# Mutating a minibinder against an Acinetobacter DUF7710 domain-containing protein

Target sequence: MNSHNSIFIFKAENAALTSAVFSSFESMCDWIQKYYLSGMVIEYPLDVSSYDWAVENGYFARKSPIDSAPIFIASFVSAYQKQWHFKHGEILEEITEENQQ

Starting binder, 93 residues: GKEYKSIEVVVDIKLNEEGLISSLKTFAFVELPNGEIEAVAPPFATDKVLSNKRGIFVLKQVIRSFKEALEEYDAEEIEEAIEELEKVLKKLQ

The predicted pose of the binder on its target:
Amino acid sequence: MNSHNSIFIFKAENAALTSAVFSSFESMCDWIQKYYLSGMVIEYPLDVSSYDWAVENGYFARKSPIDSAPIFIASFVSAYQKQWHFKHGEILEEITEENQQ
Amino acid sequence: GKEYKSIEVVVDIKLNEEGLISSLKTFAFVELPNGEIEAVAPPFATDKVLSNKRGIFVLKQVIRSFKEALEEYDAEEIEEAIEELEKVLKKLQ
């Protein structure tokens, strides 16, 4: 069970940096729809890294030295973080794992 | 493409008996001429079985990430990784 509060981060299509953080998915969706935006939304746990979250919850196990290297830790995203692909204000694809097991 | 000293590319994907991704680890790291390491395709990984729909989504995102890395660094290792990823994607589709 995830014990951390969730936030949502938006990265626009063709952008190098993220540009919005919301504490609710609905508010993120409203903002994206308002401006007809395209990009990716990823859900992150608050106050814990994606790497530590994945290890704590059994979504990833360290198996080799590279799995503990600073660059690996610093840039890690779990394949089990919830993600949504928006195109012109609407969800094109989404991953919400609870109903797909 | 940008200059680099060396590159490490990993595409480590296992399928279970049902044809689902049961573990995945992908990344591409370049060593720059000054010795610094850049994650040109950041690690994207799990050891938990992915449903077919999630596996397809994940592979598409990884392929997109590797294609972006190829735009920045013209490396045969990245091209080969994209080919392997596309083969796995085809198996799931």

The site centered on target residues Y59 to Q83. Binder strands 2 and 3 covered a helical patch formed by target I66, D67, I71 and F72. Binder residues 43 to 47, including strand 4, made backbone hydrogen bonds to target V77, A79 and Y59, while binder helix 1 lay against target A79, Y80, Q83 and I95.

All structures and binding effects here came from computation rather than measurement. Each trial mutated the working design, meaning the best binder so far.

## 1. E38M and Q61R

Binder E38, in strand 3, grazed target I71, and Q61, in helix 1, grazed target M40 and Q83. The predicted call was enhanced binding, and both mutations were carried forward. M38 had no stable contact, while R61 packed against target M40. Arginine's longer reach may have helped, though neither mutation was tested alone.

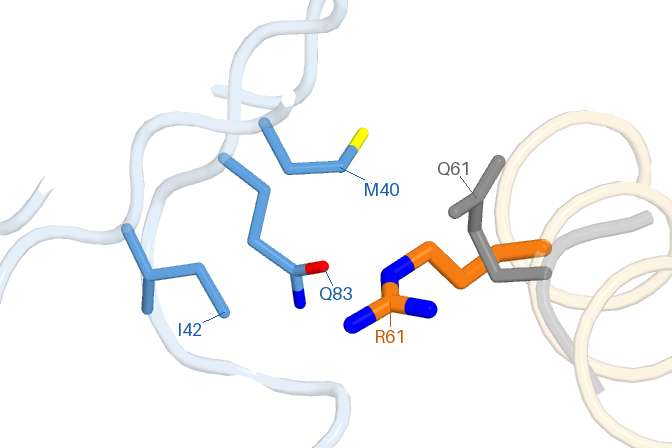
Q61R beside target M40, I42 and Q83, with the old side chain gray, the new one orange and target residues blue. Dashes in these pictures mark polar contacts in a single prediction; only those that persist from model to model count as bonds in the text.

## 2. D47L and V58F

Binder loop residue D47 formed a salt bridge with target K63 and hydrogen-bonded to the target backbone at Y59 and A61. V58, in helix 1, touched target A79. In predicted binding, the advantage went to the working design. L47 lost the salt bridge and the A61 bond, and F58 gained no partner. The lost polar contacts or aromatic bulk could have been responsible.

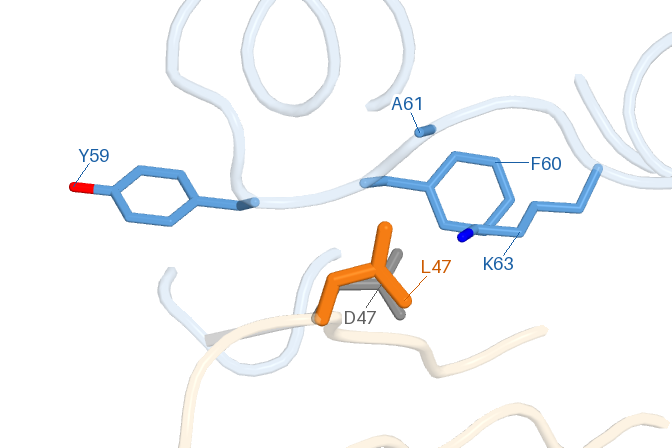
D47L with target Y59, F60, A61 and K63.

## 3. F57E and V58Y

In helix 1, binder F57 lay against target M40, Q83, H85, E93 and I95, and V58 against target A79. As modeled, the pair appeared to impair binding severely. E57 only brushed target I95, while Y58 added a hydrogen bond to the target's A79 backbone. A negative charge near target E93, or an oversized ring at binder position 58, may have been costly.

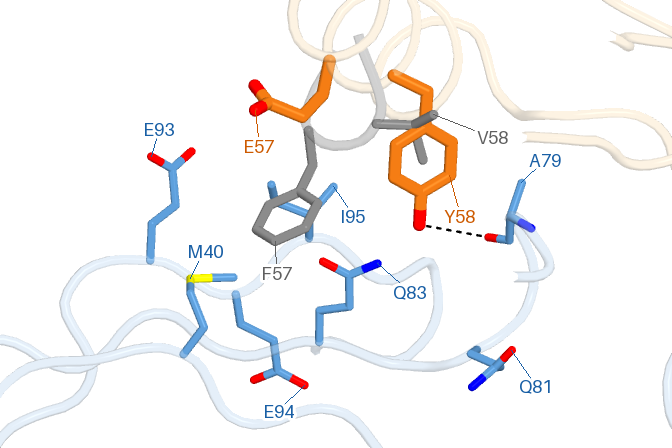
F57E and V58Y with target M40, A79, Q83, E93 and I95.

## 4. F57T

Binder F57, with its broad contacts from target M40 to I95, was next changed alone. Compared with the working design, F57T was predicted to roughly preserve affinity, and it was not adopted. T57 touched only target E94. The ring thus seemed dispensable, making its loss an unlikely sole explanation for trial 3.

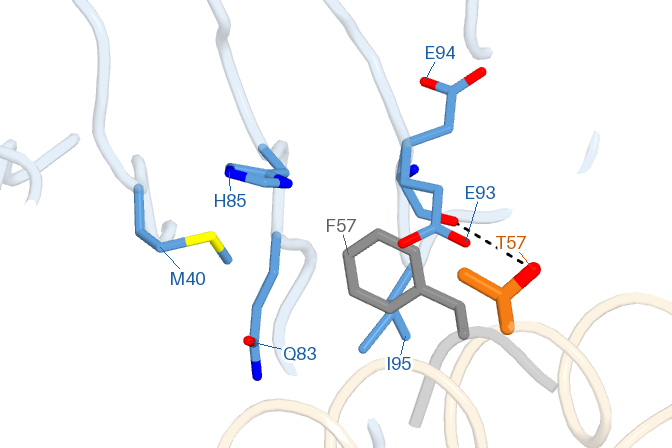
F57T with target M40, Q83, H85, E93, E94 and I95.

## 5. D47S and V49L

Binder D47 paired with target K63, and V49, in the same loop, skimmed target Y80. Had these mutations been made, binding would probably have been about the same, so neither was kept. S47 lost the salt bridge but retained the hydrogen bonds to target Y59 and A61, and L49's backbone bonded to target Y80. The A61 bond, which leucine lacked, may have mattered more than charge.

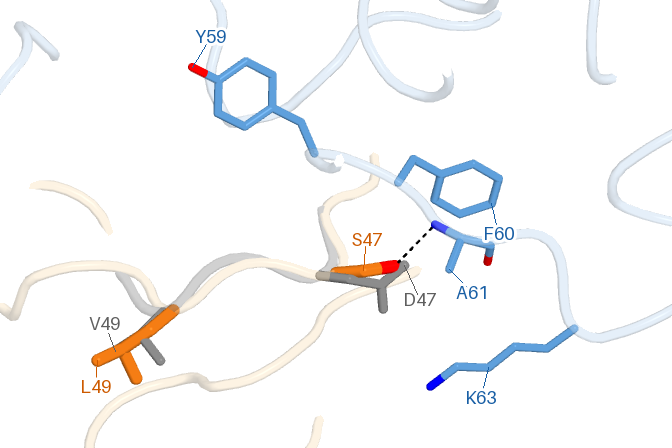
D47S and V49L with target Y59, F60, A61 and K63.

## 6. A45F and K53Q

Binder A45, in strand 4, touched target F60 and F76 and made backbone bonds to target V77 and A79. K53, in helix 1, had no stable partner. The prediction was greatly reduced binding. F45 met the same rings but lost the V77 bond, binder F27 left target I66, and Q53 made only glancing contacts. A bulky residue 45 plausibly wedged the surfaces apart.

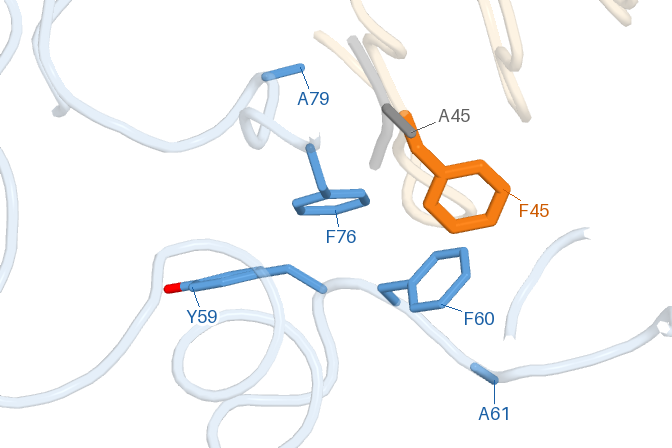
A45F with target Y59, F60, A61, F76 and A79.

## 7. D47E and R54L

Binder D47 bridged to target K63, while R54, in helix 1, bonded to the target's A79 backbone and rested on target Y80 and I95. The working design held a large predicted advantage in binding. E47 kept the salt bridge but lost the bond to target A61, and L54 touched only target I95 and Q100. Either lost hydrogen bond could have contributed.

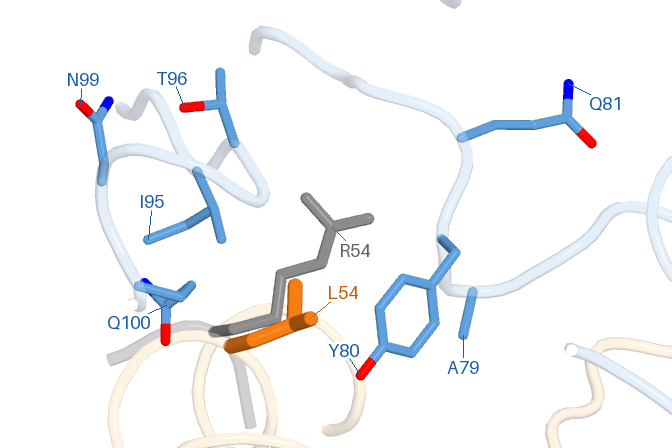
R54L with target A79, Y80, I95 and Q100.

## 8. F44R and V58I

Binder F44, in strand 4, contacted target V77, A79 and Q83, and V58 contacted target A79. The modeled pair appeared to enhance binding, and both joined the working design. R44 hydrogen-bonded to target Q83 and the V77 backbone, and I58 also reached target I95, although binder A45 lost its V77 bond. New polar bonds, a slightly larger aliphatic side chain, or both probably helped.

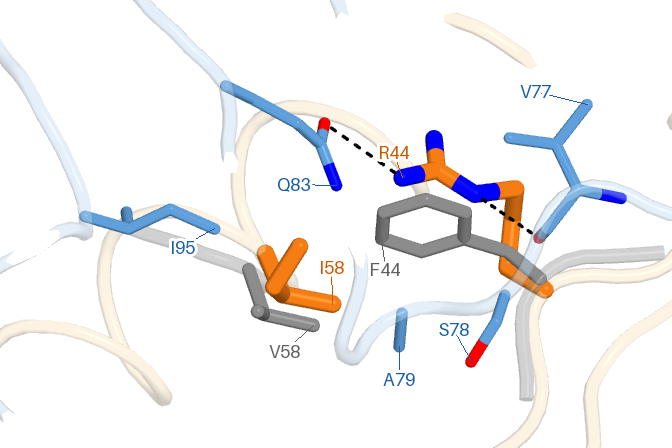
F44R and V58I with target V77, S78, A79, Q83 and I95.

## 9. A45G

The methyl group of binder A45 faced target F60 and F76. Compared with the working design, A45G was predicted to enhance affinity, and it was kept. G45 gave up those ring contacts but retained backbone bonds to target S78 and A79. Binder K25 gained packing against target D67, and I58 shifted from target I95 to Q83. Removing the methyl may have let the strand settle more comfortably.

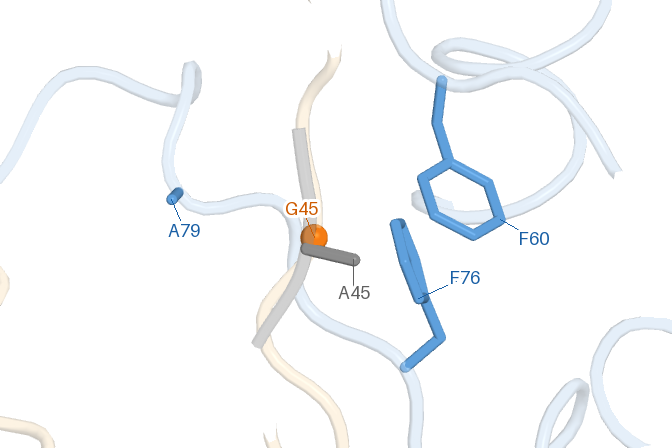
A45G with target F60, F76 and A79.

## 10. K5T and R44M

Binder K5, in strand 1, had no lasting contact, whereas R44 bonded to target V77 and Q83. With these mutations, binding would probably have been badly compromised. T5 remained unengaged, and M44 touched only target A79. Methionine cannot donate arginine's hydrogen bonds, making position 44 the likelier cause.

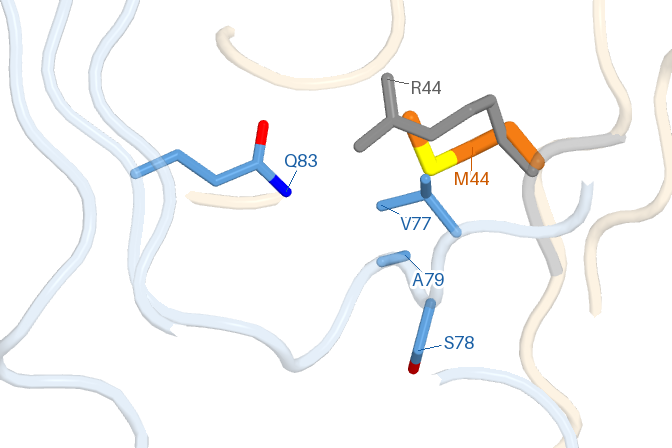
R44M with target V77, S78, A79 and Q83.

## 11. K25N and T46G

Binder K25, in strand 2, formed a salt bridge with target D67. T46, in strand 4, bonded to the target's Y59 backbone and touched target A79. The predicted call was reduced binding. N25 replaced the salt bridge with a neutral hydrogen bond, and G46 kept only faint contacts. Either loss could have loosened the interface.

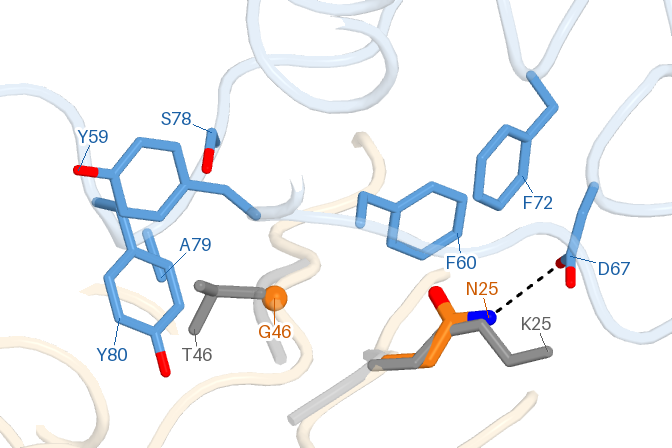
K25N and T46G with target Y59, F60, D67, F72 and A79.

## 12. L50A and R54F

Binder loop residue L50 grazed target A79 and Y80, while R54 lay on target Y80 and bonded to its backbone. Predicted binding strongly favored the working design. A50 fell out of contact, and F54 met target A79 and Y80 without a hydrogen bond. Binder R44 also lost its bonds, suggesting that the disturbance spread.

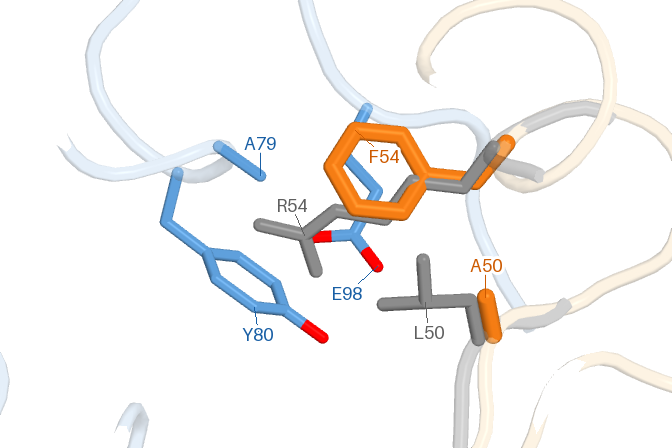
R54F and L50A with target A79, Y80 and E98, the old binder overlaid on the new pose.

## 13. A39L and R61F

Binder A39, in strand 3, touched target I71, and R61 touched target M40. In the model, the pair appeared to impair binding greatly. L39 moved to target S75, while F61 stayed on target M40. Leucine may have been too large for alanine's place, but the contacts did not explain so steep a drop.

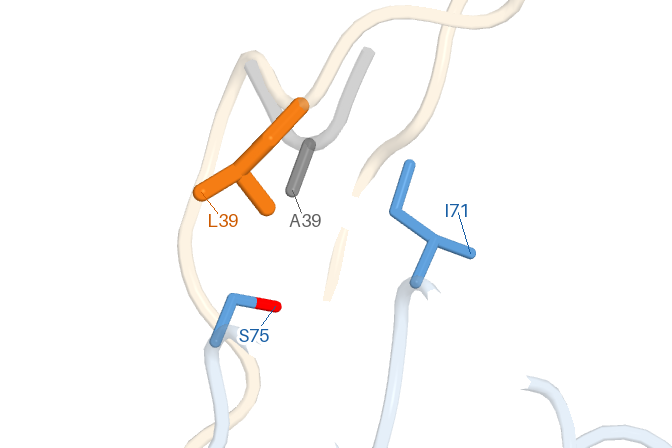
A39L with target I71 and S75.

## 14. R44V and R54H

These binder arginines hydrogen-bonded to the target, R44 at V77 and Q83, and R54 at Y80. Relative to the working design, the pair was predicted to reduce affinity sharply. V44 merely touched target A79, while H54 bonded to that residue's backbone and met target Y80 and I95. Shorter side chains apparently could not reproduce the arginines' network.

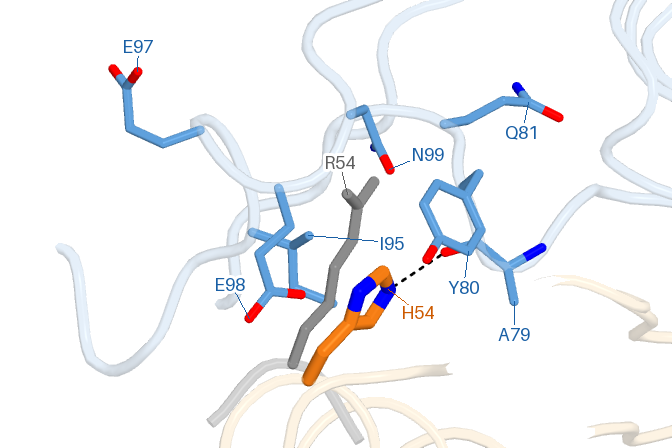
R54H with target A79, Y80 and I95.

## 15. F27L and P43L

Binder F27, in strand 2, covered target I66 and F72, and loop residue P43 nestled against target F72, S75 and F76. Had both become leucine, binding would probably have suffered heavily. L43 kept proline's contacts, but L27 lost target I66, and binder F29 lost target F72. Thinner hydrophobic coverage or the loss of proline's rigidity could have been to blame.

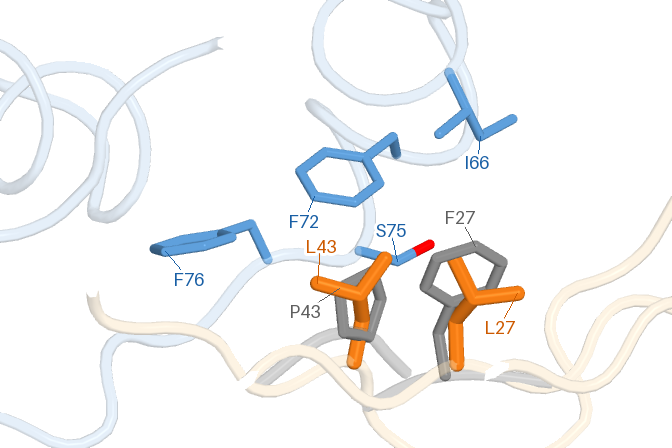
P43L and F27L with target I66, F72, S75 and F76.

## 16. A39V and G45A

Binder A39 sat on target I71, and G45 bonded through its backbone to target S78 and A79. The prediction was weaker binding. V39 added target S75 and A45 regained target F60 and F76, but binder R54 lost its bond to target Y80. Consistent with trial 9, added contacts here may have meant crowding.

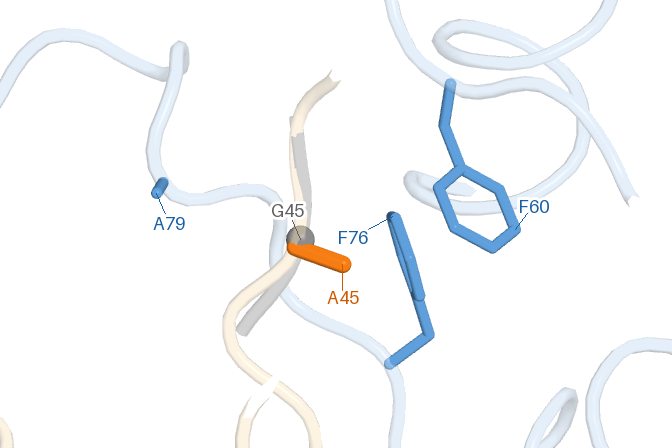
G45A with target F60, F76 and A79.

## 17. F27V and D47L

Binder F27 contacted target I66 and F72, and D47 made polar links to target Y59, A61 and K63. The predicted binding advantage went to the working design by a wide margin. The variant could not be placed reliably on the target, so no contacts could explain the result.

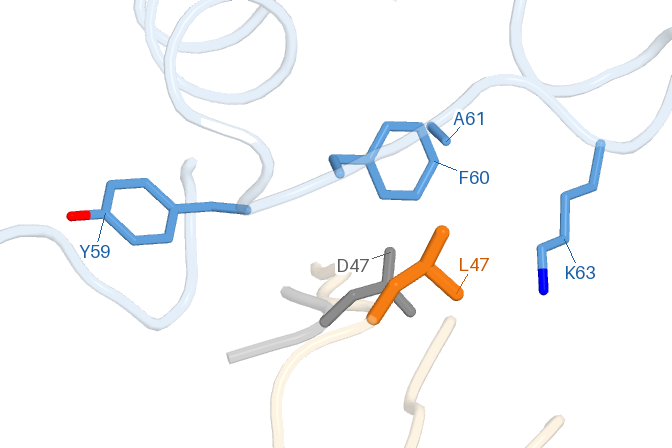
D47L with target Y59, F60, A61 and K63.

## What this target wants from a binder

The best design came from trial 9 and carried E38M, F44R, A45G, V58I and Q61R. It was predicted to bind far better than the start, with a confidently modeled interface.

Final sequence: GKEYKSIEVVVDIKLNEEGLISSLKTFAFVELPNGEIMAVAPPRGTDKVLSNKRGIFILKRVIRSFKEALEEYDAEEIEEAIEELEKVLKKLQ

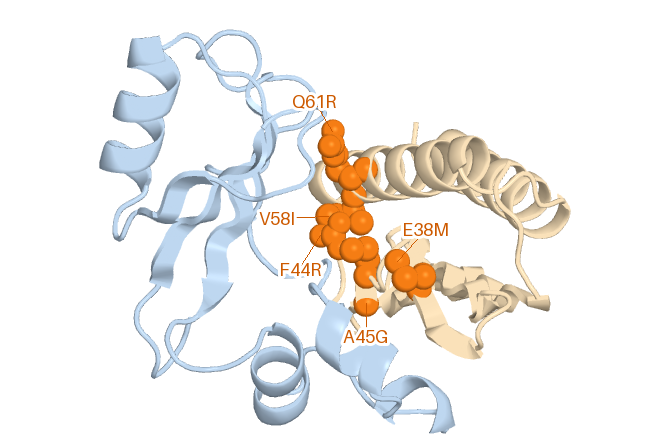
The final complex, with the target pale blue, the binder pale orange and side chains that differ from the start as orange spheres.

The predictions favored hydrophobic coverage of target I66, I71 and F72 by binder F27, F29, P43 and a small A39. Along strand 4, they favored glycine at 45, the only improvement isolated by a single mutation, flanked by hydrogen-bonding R44 and T46.

Paired mutations suggested keeping binder K25 opposite target D67, R54 against target Y80, a short polar side chain at binder position 47 and a branched aliphatic one at 58. Position 57 tolerated threonine.

The predictions disfavored designs with added bulk at binder positions 39 or 45, aromatic rings at 58, smaller residues at 27, leucine at 47, or replacements for R44 and R54.